Designing a minibinder for ribosomal RNA small subunit methyltransferase D

How does a helical binder hold a surface where charged and polar side chains are mixed with small nonpolar patches? Polar groups give up water when covered, so they generally need new partners as well as a close fit. This site on ribosomal RNA small subunit methyltransferase D, from Gammaproteobacteria, poses that problem across helices, a strand and loops.

Target sequence: MPKAPQRSRPKNIKQAGNNKSDKNTGGTSQLRIIGGQWRSRKLQFTSAEGLRPTGDRIRETLFNWLAAEIPGAHCLDLFAGSGALGIEALSRGAASCDFVELNHEAAAQIRQHLSTLNAEHGQVFCQTAKTYLENSQKHYDIIFLDPPFNKEHIDEIKSVLNTLINKDGLIYLEHAKNEEISLPENWTAEKQKTTGEVVYSTWRITC

Starting binder, 81 residues: MEELKELMKKLLKMFEEADFENPSKEEIKELFDLYNEVWDLYFKYKVMKEKGEINADMSEEEKSKEVIKDYHEELIKAAEQ

Structure prediction before any mutation:
């Protein structure tokens, strides 16, 4: 297991499933859908180094916070990983969810799950978040951001995110407890909670 | 299935002709768009076959996955320049 590079690789979503046979621990994990039309469905995915779905408790809390926002919302899961957040949003009545995931294997698993669920309003883009954001003409009500990222990443994408988010839209942000995060001035915090080593929060963007 | 076969052939041809050292932003976008369209359709048919809704031979498409994956890695490097 490569210890040092993983802690210092801010763009390294791609080392998980897109890496050929490196450090796959094997085994199968489950993604449980907590609420909505697919409540209690369990979706299998192959664990890869660097892939970890958002835990059930965090997802439950988040979607309780978003209960009034999700129905009819157009969502973006920009660092989708397992797709846990975007799939839950679709289950709870989001009008659409786009999933951006750099890692080929992770993106393939999201595609498999969306097809299994017959989720007509989910779509996967296997590419960098930067390329997706630069080329997208879509507008979103809710954007999920669960990457390891630093100030340079936020500076790089913040103006593009502001052009893609609808008026009064929300951003969900997840980061490590000890990670220093600097956010744009026009992002106004609404909810925040710390569970273990994870901080998760929602931010309203005034555009 | 004929749609998927045609899209995969088109994608492979476009990858073979691409200049990964100096691609335009439009070429990068077109390649990602087609790549994603191919895999959306591939997994749609794969799941339909697993459910018994279609009876299709996907062995040629399965063989192409590794070549397409290798090109996708090149495309990512080109897009990040």

All structures and binding effects here are predicted by computation, and none is an experimental finding.

The binder starts with its second helix lying across target residues H104, R111, Q112, C126 and Q127, and its third helix beside L102, H104 and C126. Numbers above 100 belong to the target, and lower ones to the binder unless marked otherwise. Each step edits the baseline, the best design so far.

1. Problem: What do Y35L, W39Y and E80Q do together? Solution: The modelled interaction gets much weaker, and the baseline stays. Y35 hydrogen-bonds to target H104 and rests against C126, W39 contacts H104 and R111, and E80 only grazes T128. The variant cannot be placed reliably. Shrinking two neighbouring aromatics on helix 2 may remove support around H104.

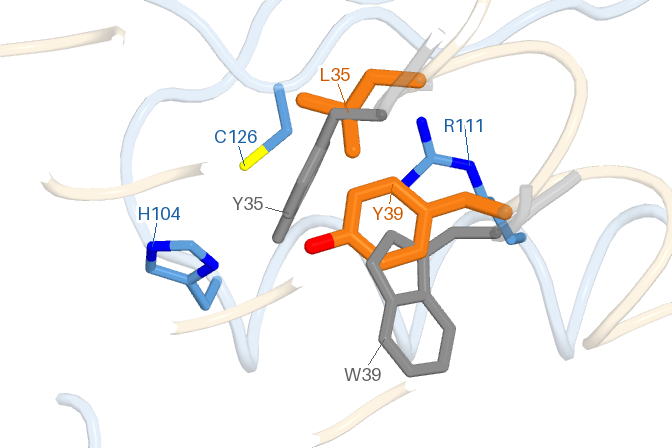
W39Y and Y35L near target H104, R111 and C126, with old side chains gray, new ones orange and target residues blue. Dashes in these pictures mark polar contacts in a single prediction; the text counts only contacts that most of the models share.

2. Problem: How does the binder respond to K29Y, N36L, E66Y and I76Y? Solution: Its modelled interaction is far weaker, with no dependable pose, so the edits are dropped. N36 hydrogen-bonds to target R111, Q127 and the C126 backbone, which a leucine side chain cannot do. That is a plausible cause, although tyrosines also replace K29 against N135 and I76 against L102.

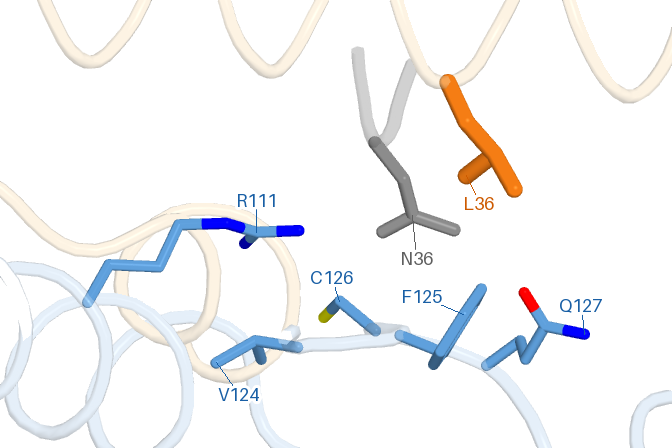
N36L laid onto the baseline pose, with target R111, F125, C126 and Q127.

3. Problem: What follows from K46Y, V47T, E50T and E73S? Solution: The modelled interaction weakens sharply, leaving the baseline in place. K46 and E50 both lose hydrogen bonds to target Q112, while T47 keeps valine's contact with S115. The binder shifts and H72 loses its packing against C126. New contacts, including a salt bridge from K25 to target E134, apparently do not compensate.

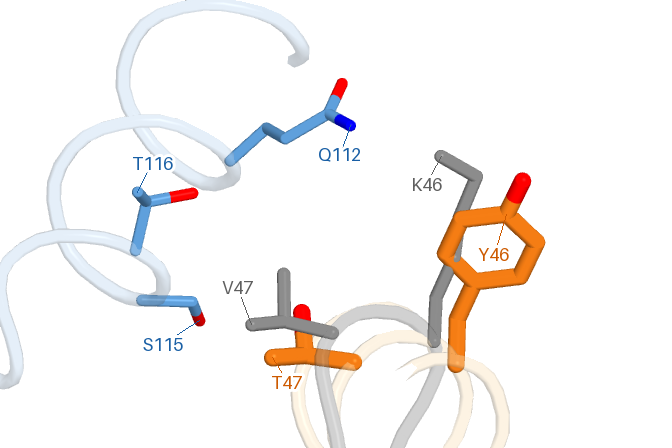
V47T and K46Y beside target Q112, S115 and T116.

4. Problem: Where do E50Q, D70W and E80Q lead? Solution: To a much weaker modelled interaction, so none is kept. In the baseline, E50 hydrogen-bonds to target Q112, E80 brushes T128 and D70 has no steady partner. The variant sheds three negative charges and has no trustworthy pose, but these few contacts do not explain so large a loss.

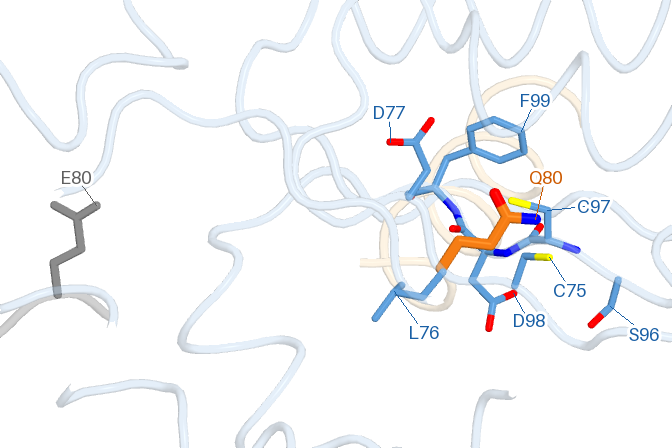
E80Q laid onto the baseline pose, with target residues C75 to D77 and S96 to F99.

5. Problem: What happens with D40W, F43L, H72L and E73N? Solution: The modelled interaction becomes far weaker, and the set is discarded. The edits remove the charge that pairs D40 with target R111, the F43 ring lying against A108, R111 and Q112, and the H72 group that hydrogen-bonds to the C126 backbone. No reliable pose emerges, and any of these losses could contribute.

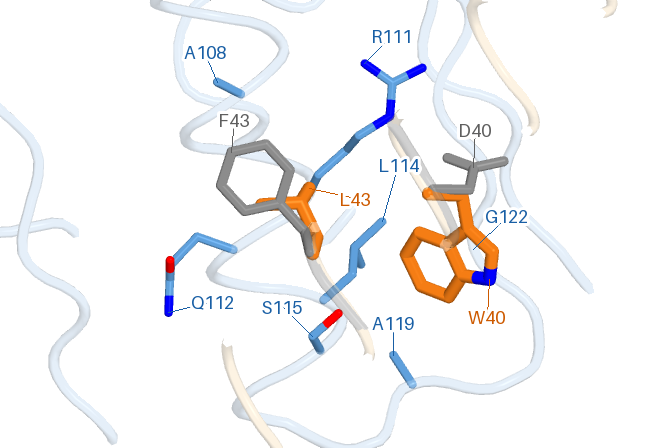
F43L and D40W laid onto the baseline pose, near target A108, R111, Q112 and S115.

6. Problem: How does the pair W39D and V47L fare? Solution: The modelled interaction gets much weaker, so the starting design remains the baseline. D39 forms a salt bridge with target R111 but lacks tryptophan's contact with H104, and L47 only skims Q112 and S115. As the binder moves, H72 gains contacts with H104, while K46 and E50 lose their hydrogen bonds to Q112. The new charge pair is evidently not enough in this setting.

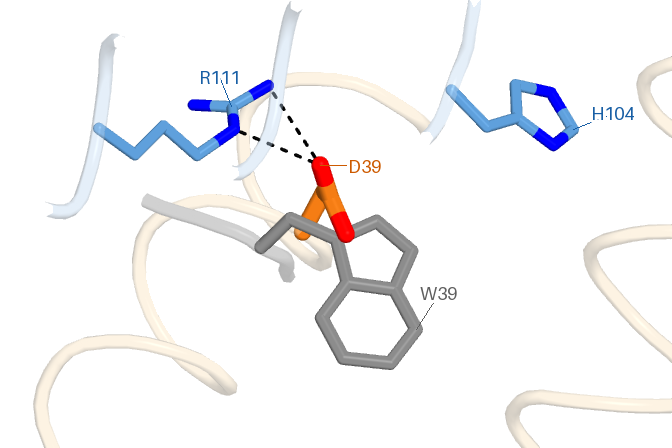
W39D with target H104 and R111.

7. Problem: What is the effect of E6K and F43Y? Solution: The modelled interaction gets stronger, and both edits enter the baseline. Y43 lies against target A108, R111 and Q112 as phenylalanine does, while position 6 on helix 1 stays out of steady contact. The pose shifts and E50 loses its hydrogen bond to Q112. A ring bearing a hydroxyl may suit these polar surroundings, but the contacts do not single out either edit.

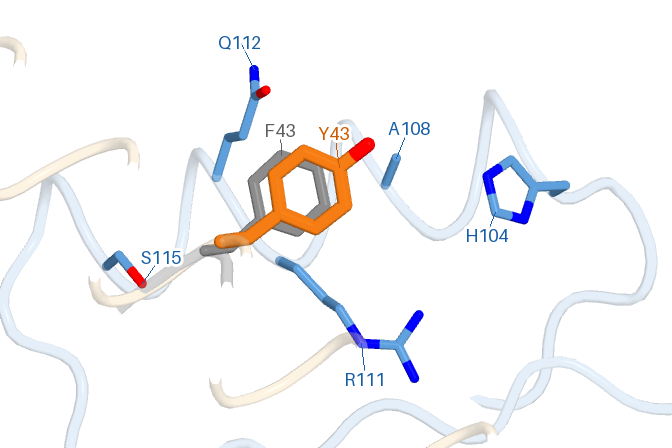
F43Y among target H104, A108, R111, Q112 and S115.

8. Problem: What comes of W39M, V47A and the loop edit N55G? Solution: A weaker modelled interaction results, and the baseline holds. M39 keeps target R111 but loses H104, and A47 keeps S115 but loses Q112. Y35 also leaves H104 and C126, and the salt bridge from K69 to target E105 breaks. The smaller side chains may loosen the fit, despite new hydrogen bonds from K51 and H72.

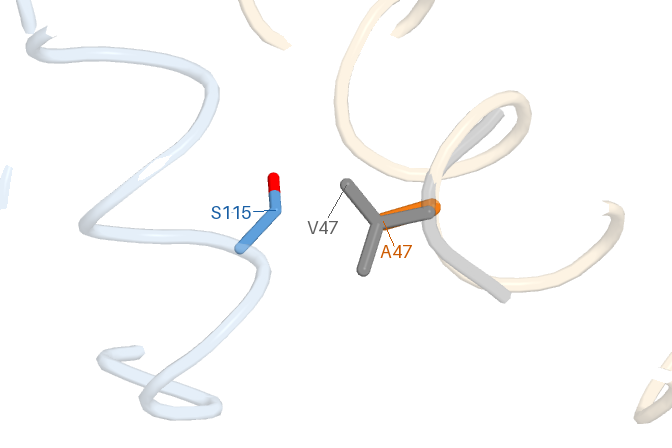
V47A beside target S115, with the old binder laid onto the new pose.

9. Problem: How do K29L, N36E, V47Y and H72V affect the design? Solution: They greatly weaken the modelled interaction and are dropped. No pose is dependable. Glutamate is longer than asparagine and, when charged, cannot donate hydrogen bonds, so it may disrupt the network linking N36 to target R111, C126 and Q127. Valine also cannot replace the bond from H72 to the C126 backbone.

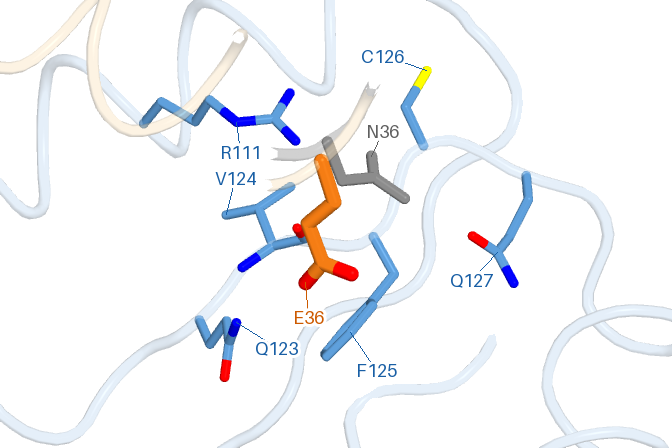
N36E laid onto the baseline pose, with target R111 and Q123 to Q127.

10. Problem: What if the edits are K29R, D40E and Y43S? Solution: The modelled interaction gets weaker, and nothing is carried forward. R29 still touches target N135. E40 retains the negative charge but loses the salt bridge to R111, suggesting that reach matters too. S43 contacts only R111, giving up the ring's coverage of A108 and Q112, which is another likely cost.

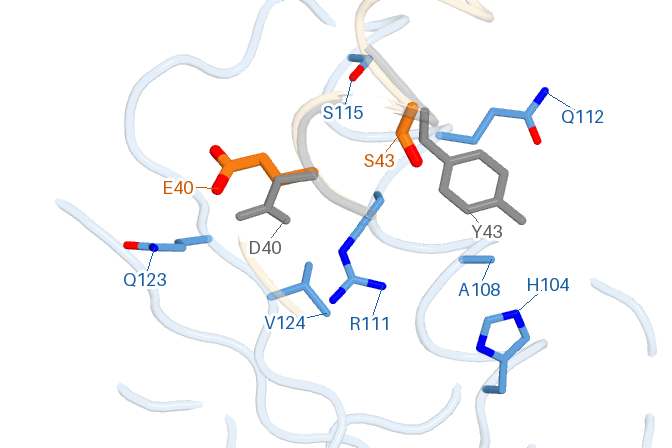
Y43S and D40E near target A108, R111, Q112 and Q123.

11. Problem: What do Y43L, H72K and A79L bring? Solution: The modelled interaction is much weaker, so the baseline stands. The variant lacks a reliable placement. As in step 5, it gives up both the ring facing target A108, R111 and Q112 and the histidine at C126, so their roles cannot be separated. L79 also adds bulk where alanine just reaches T131.

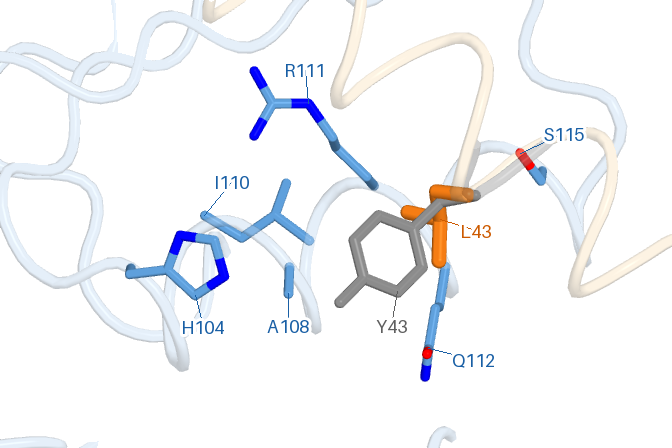
Y43L laid onto the baseline pose, near target A108, R111 and Q112.

12. Problem: How does the baseline take F32N and Y35F? Solution: The modelled interaction weakens greatly, and the pair is set aside. N32 keeps target Q127 but loses T131, while F35 rests against H104 and C126 without tyrosine's hydrogen bond. In the shifted pose, H72 and E73 reach H104 and W39 loses it. The losses along helix 2 seem to outweigh the gains on helix 3.

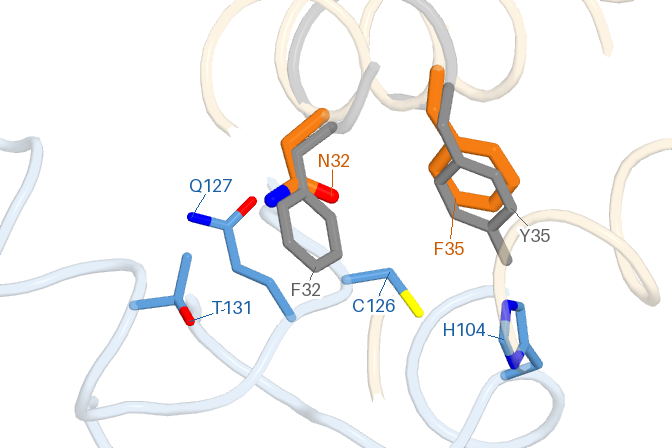
F32N and Y35F with target H104, C126, Q127 and T131.

13. Problem: What results from L11A, W39D and D40Q? Solution: The modelled interaction strengthens, making this the baseline. D39 takes over the salt bridge to target R111, Q40 only grazes R111 and Q123, and position 11 has no steady target contact. H72 and E73 engage H104 as Y35 loses its hold on H104 and C126. Unlike step 6, this leaves one acid at positions 39 and 40, which may suit R111 better than two, though the designs also differ elsewhere.

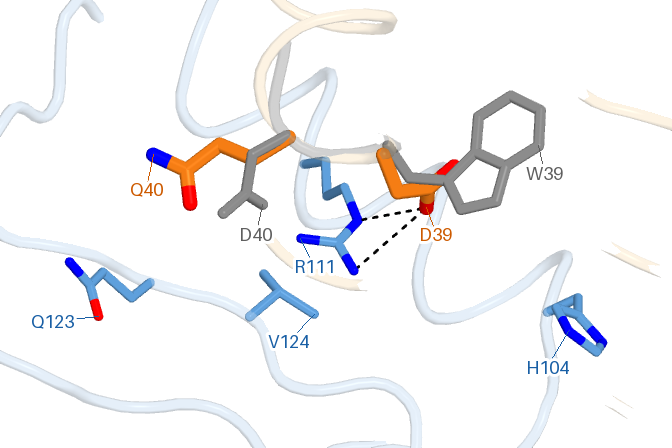
D40Q and W39D with target H104, R111, Q123 and V124.

14. Problem: Where do D39F, Q40N, K46L and V47A take the design? Solution: Its modelled interaction becomes far weaker, and the edits are dropped. No pose can be trusted, but neither position 39 nor 40 now offers target R111 a negative charge, a likely penalty. Alanine also shortens the side chain at 47 that meets Q112 and S115.

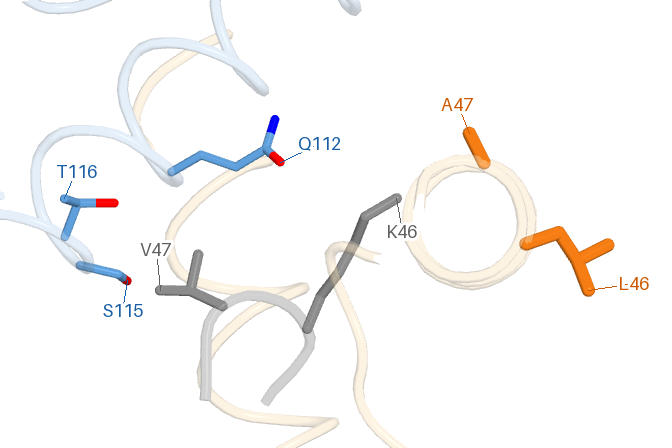
V47A and K46L laid onto the baseline pose, beside target Q112, S115 and T116.

15. Problem: What about Y35F with K44R? Solution: The modelled interaction gets much weaker, leaving the baseline unchanged. Y35 only brushes target H104, R111 and C126, and F35 has no steady contact. Position 44 skims S115 either way. The binder shifts, however, and H72 and E73 lose H104, which may explain why two conservative edits cost so much.

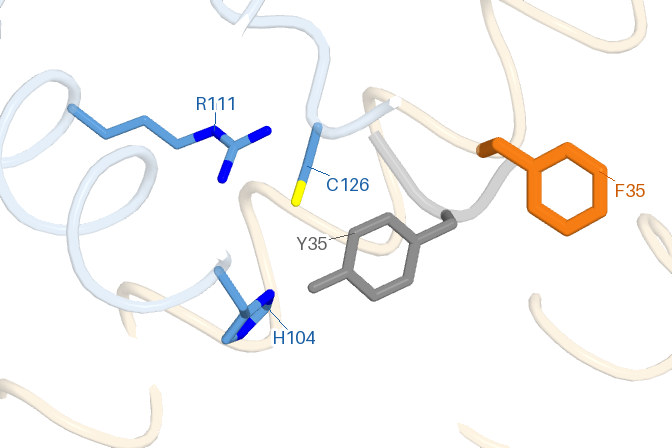
Y35F with target H104, R111 and C126.

16. Problem: How do M8Q, F32N, Y35F and E50Q combine? Solution: They give a stronger modelled interaction, and all four join the baseline. F35 now sits against target H104 and C126, and N32 keeps Q127 while losing T131. Q50 brushes Q112, K51 gains packing against T116, and Q8 has no steady partner. The pair from step 12 may fit here because the binder already carries D39 and Q40 and holds its pose, but M8Q and E50Q could also contribute.

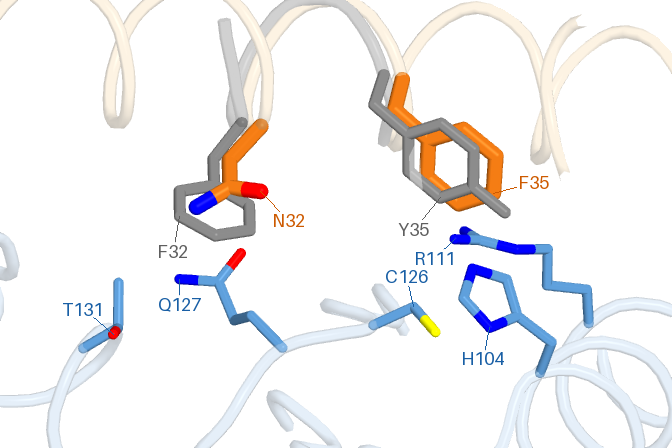
F32N and Y35F among target H104, R111, C126, Q127 and T131.

17. Problem: What do F35Y, K44Q, K69A and I76V change? Solution: The modelled interaction turns far weaker, and the baseline is retained. Y35 still contacts target H104 and C126, V76 still meets L102, and Q44 stays at the fringe. A69, however, loses lysine's salt bridge to E105 and most of its contact with H104, while K51 leaves T116 as the pose shifts. These losses are the likeliest explanation.

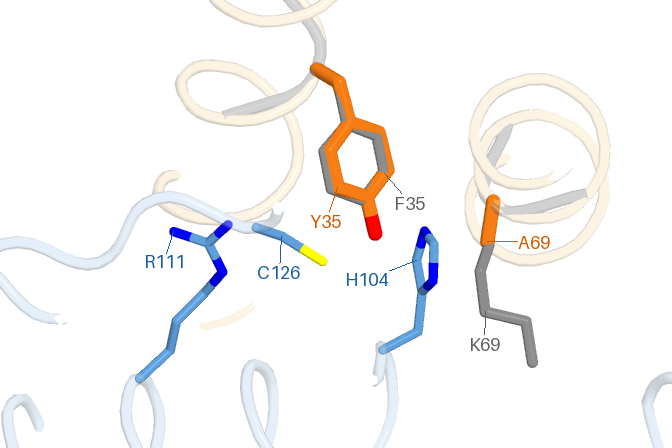
F35Y and K69A near target H104, R111 and C126, with the old binder laid onto the new pose.

The best design comes from step 16 and carries E6K, M8Q, L11A, F32N, Y35F, W39D, D40Q, F43Y and E50Q. Its modelled interaction is far stronger than that of the starting design, and its interface is predicted with confidence.

Final sequence: MEELKKLQKKALKMFEEADFENPSKEEIKELNDLFNEVDQLYYKYKVMKQKGEINADMSEEEKSKEVIKDYHEELIKAAEQ

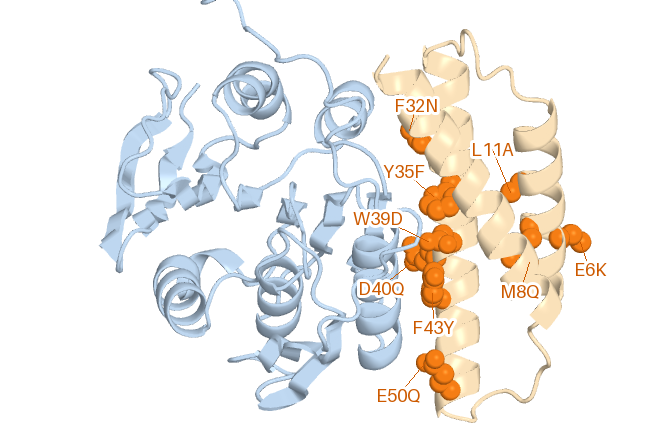
The whole final complex, with the target pale blue, the binder pale orange and side chains that differ from the start as orange spheres.

What does this target want from a binder? On helix 2, the predictions favor one aspartate paired with target R111, best seen as D39 beside a neutral Q40, and an asparagine at 36 bonding to R111, Q127 and the C126 backbone. They favor an aromatic ring at 43 across A108, R111 and Q112, with valine at 47 and K51 reaching T116. On helix 3, they favor histidine at 72 between H104 and C126, and lysine at 69 paired with E105. Phenylalanine at 35 and asparagine at 32 suit the final design but depend on their surroundings.

Because every step combines edits, these preferences are inferences. The predictions argue against leaving R111 without an acidic partner, replacing N36 or H72, removing the ring at 43, or assuming that an edit behaves the same way once its neighbours change.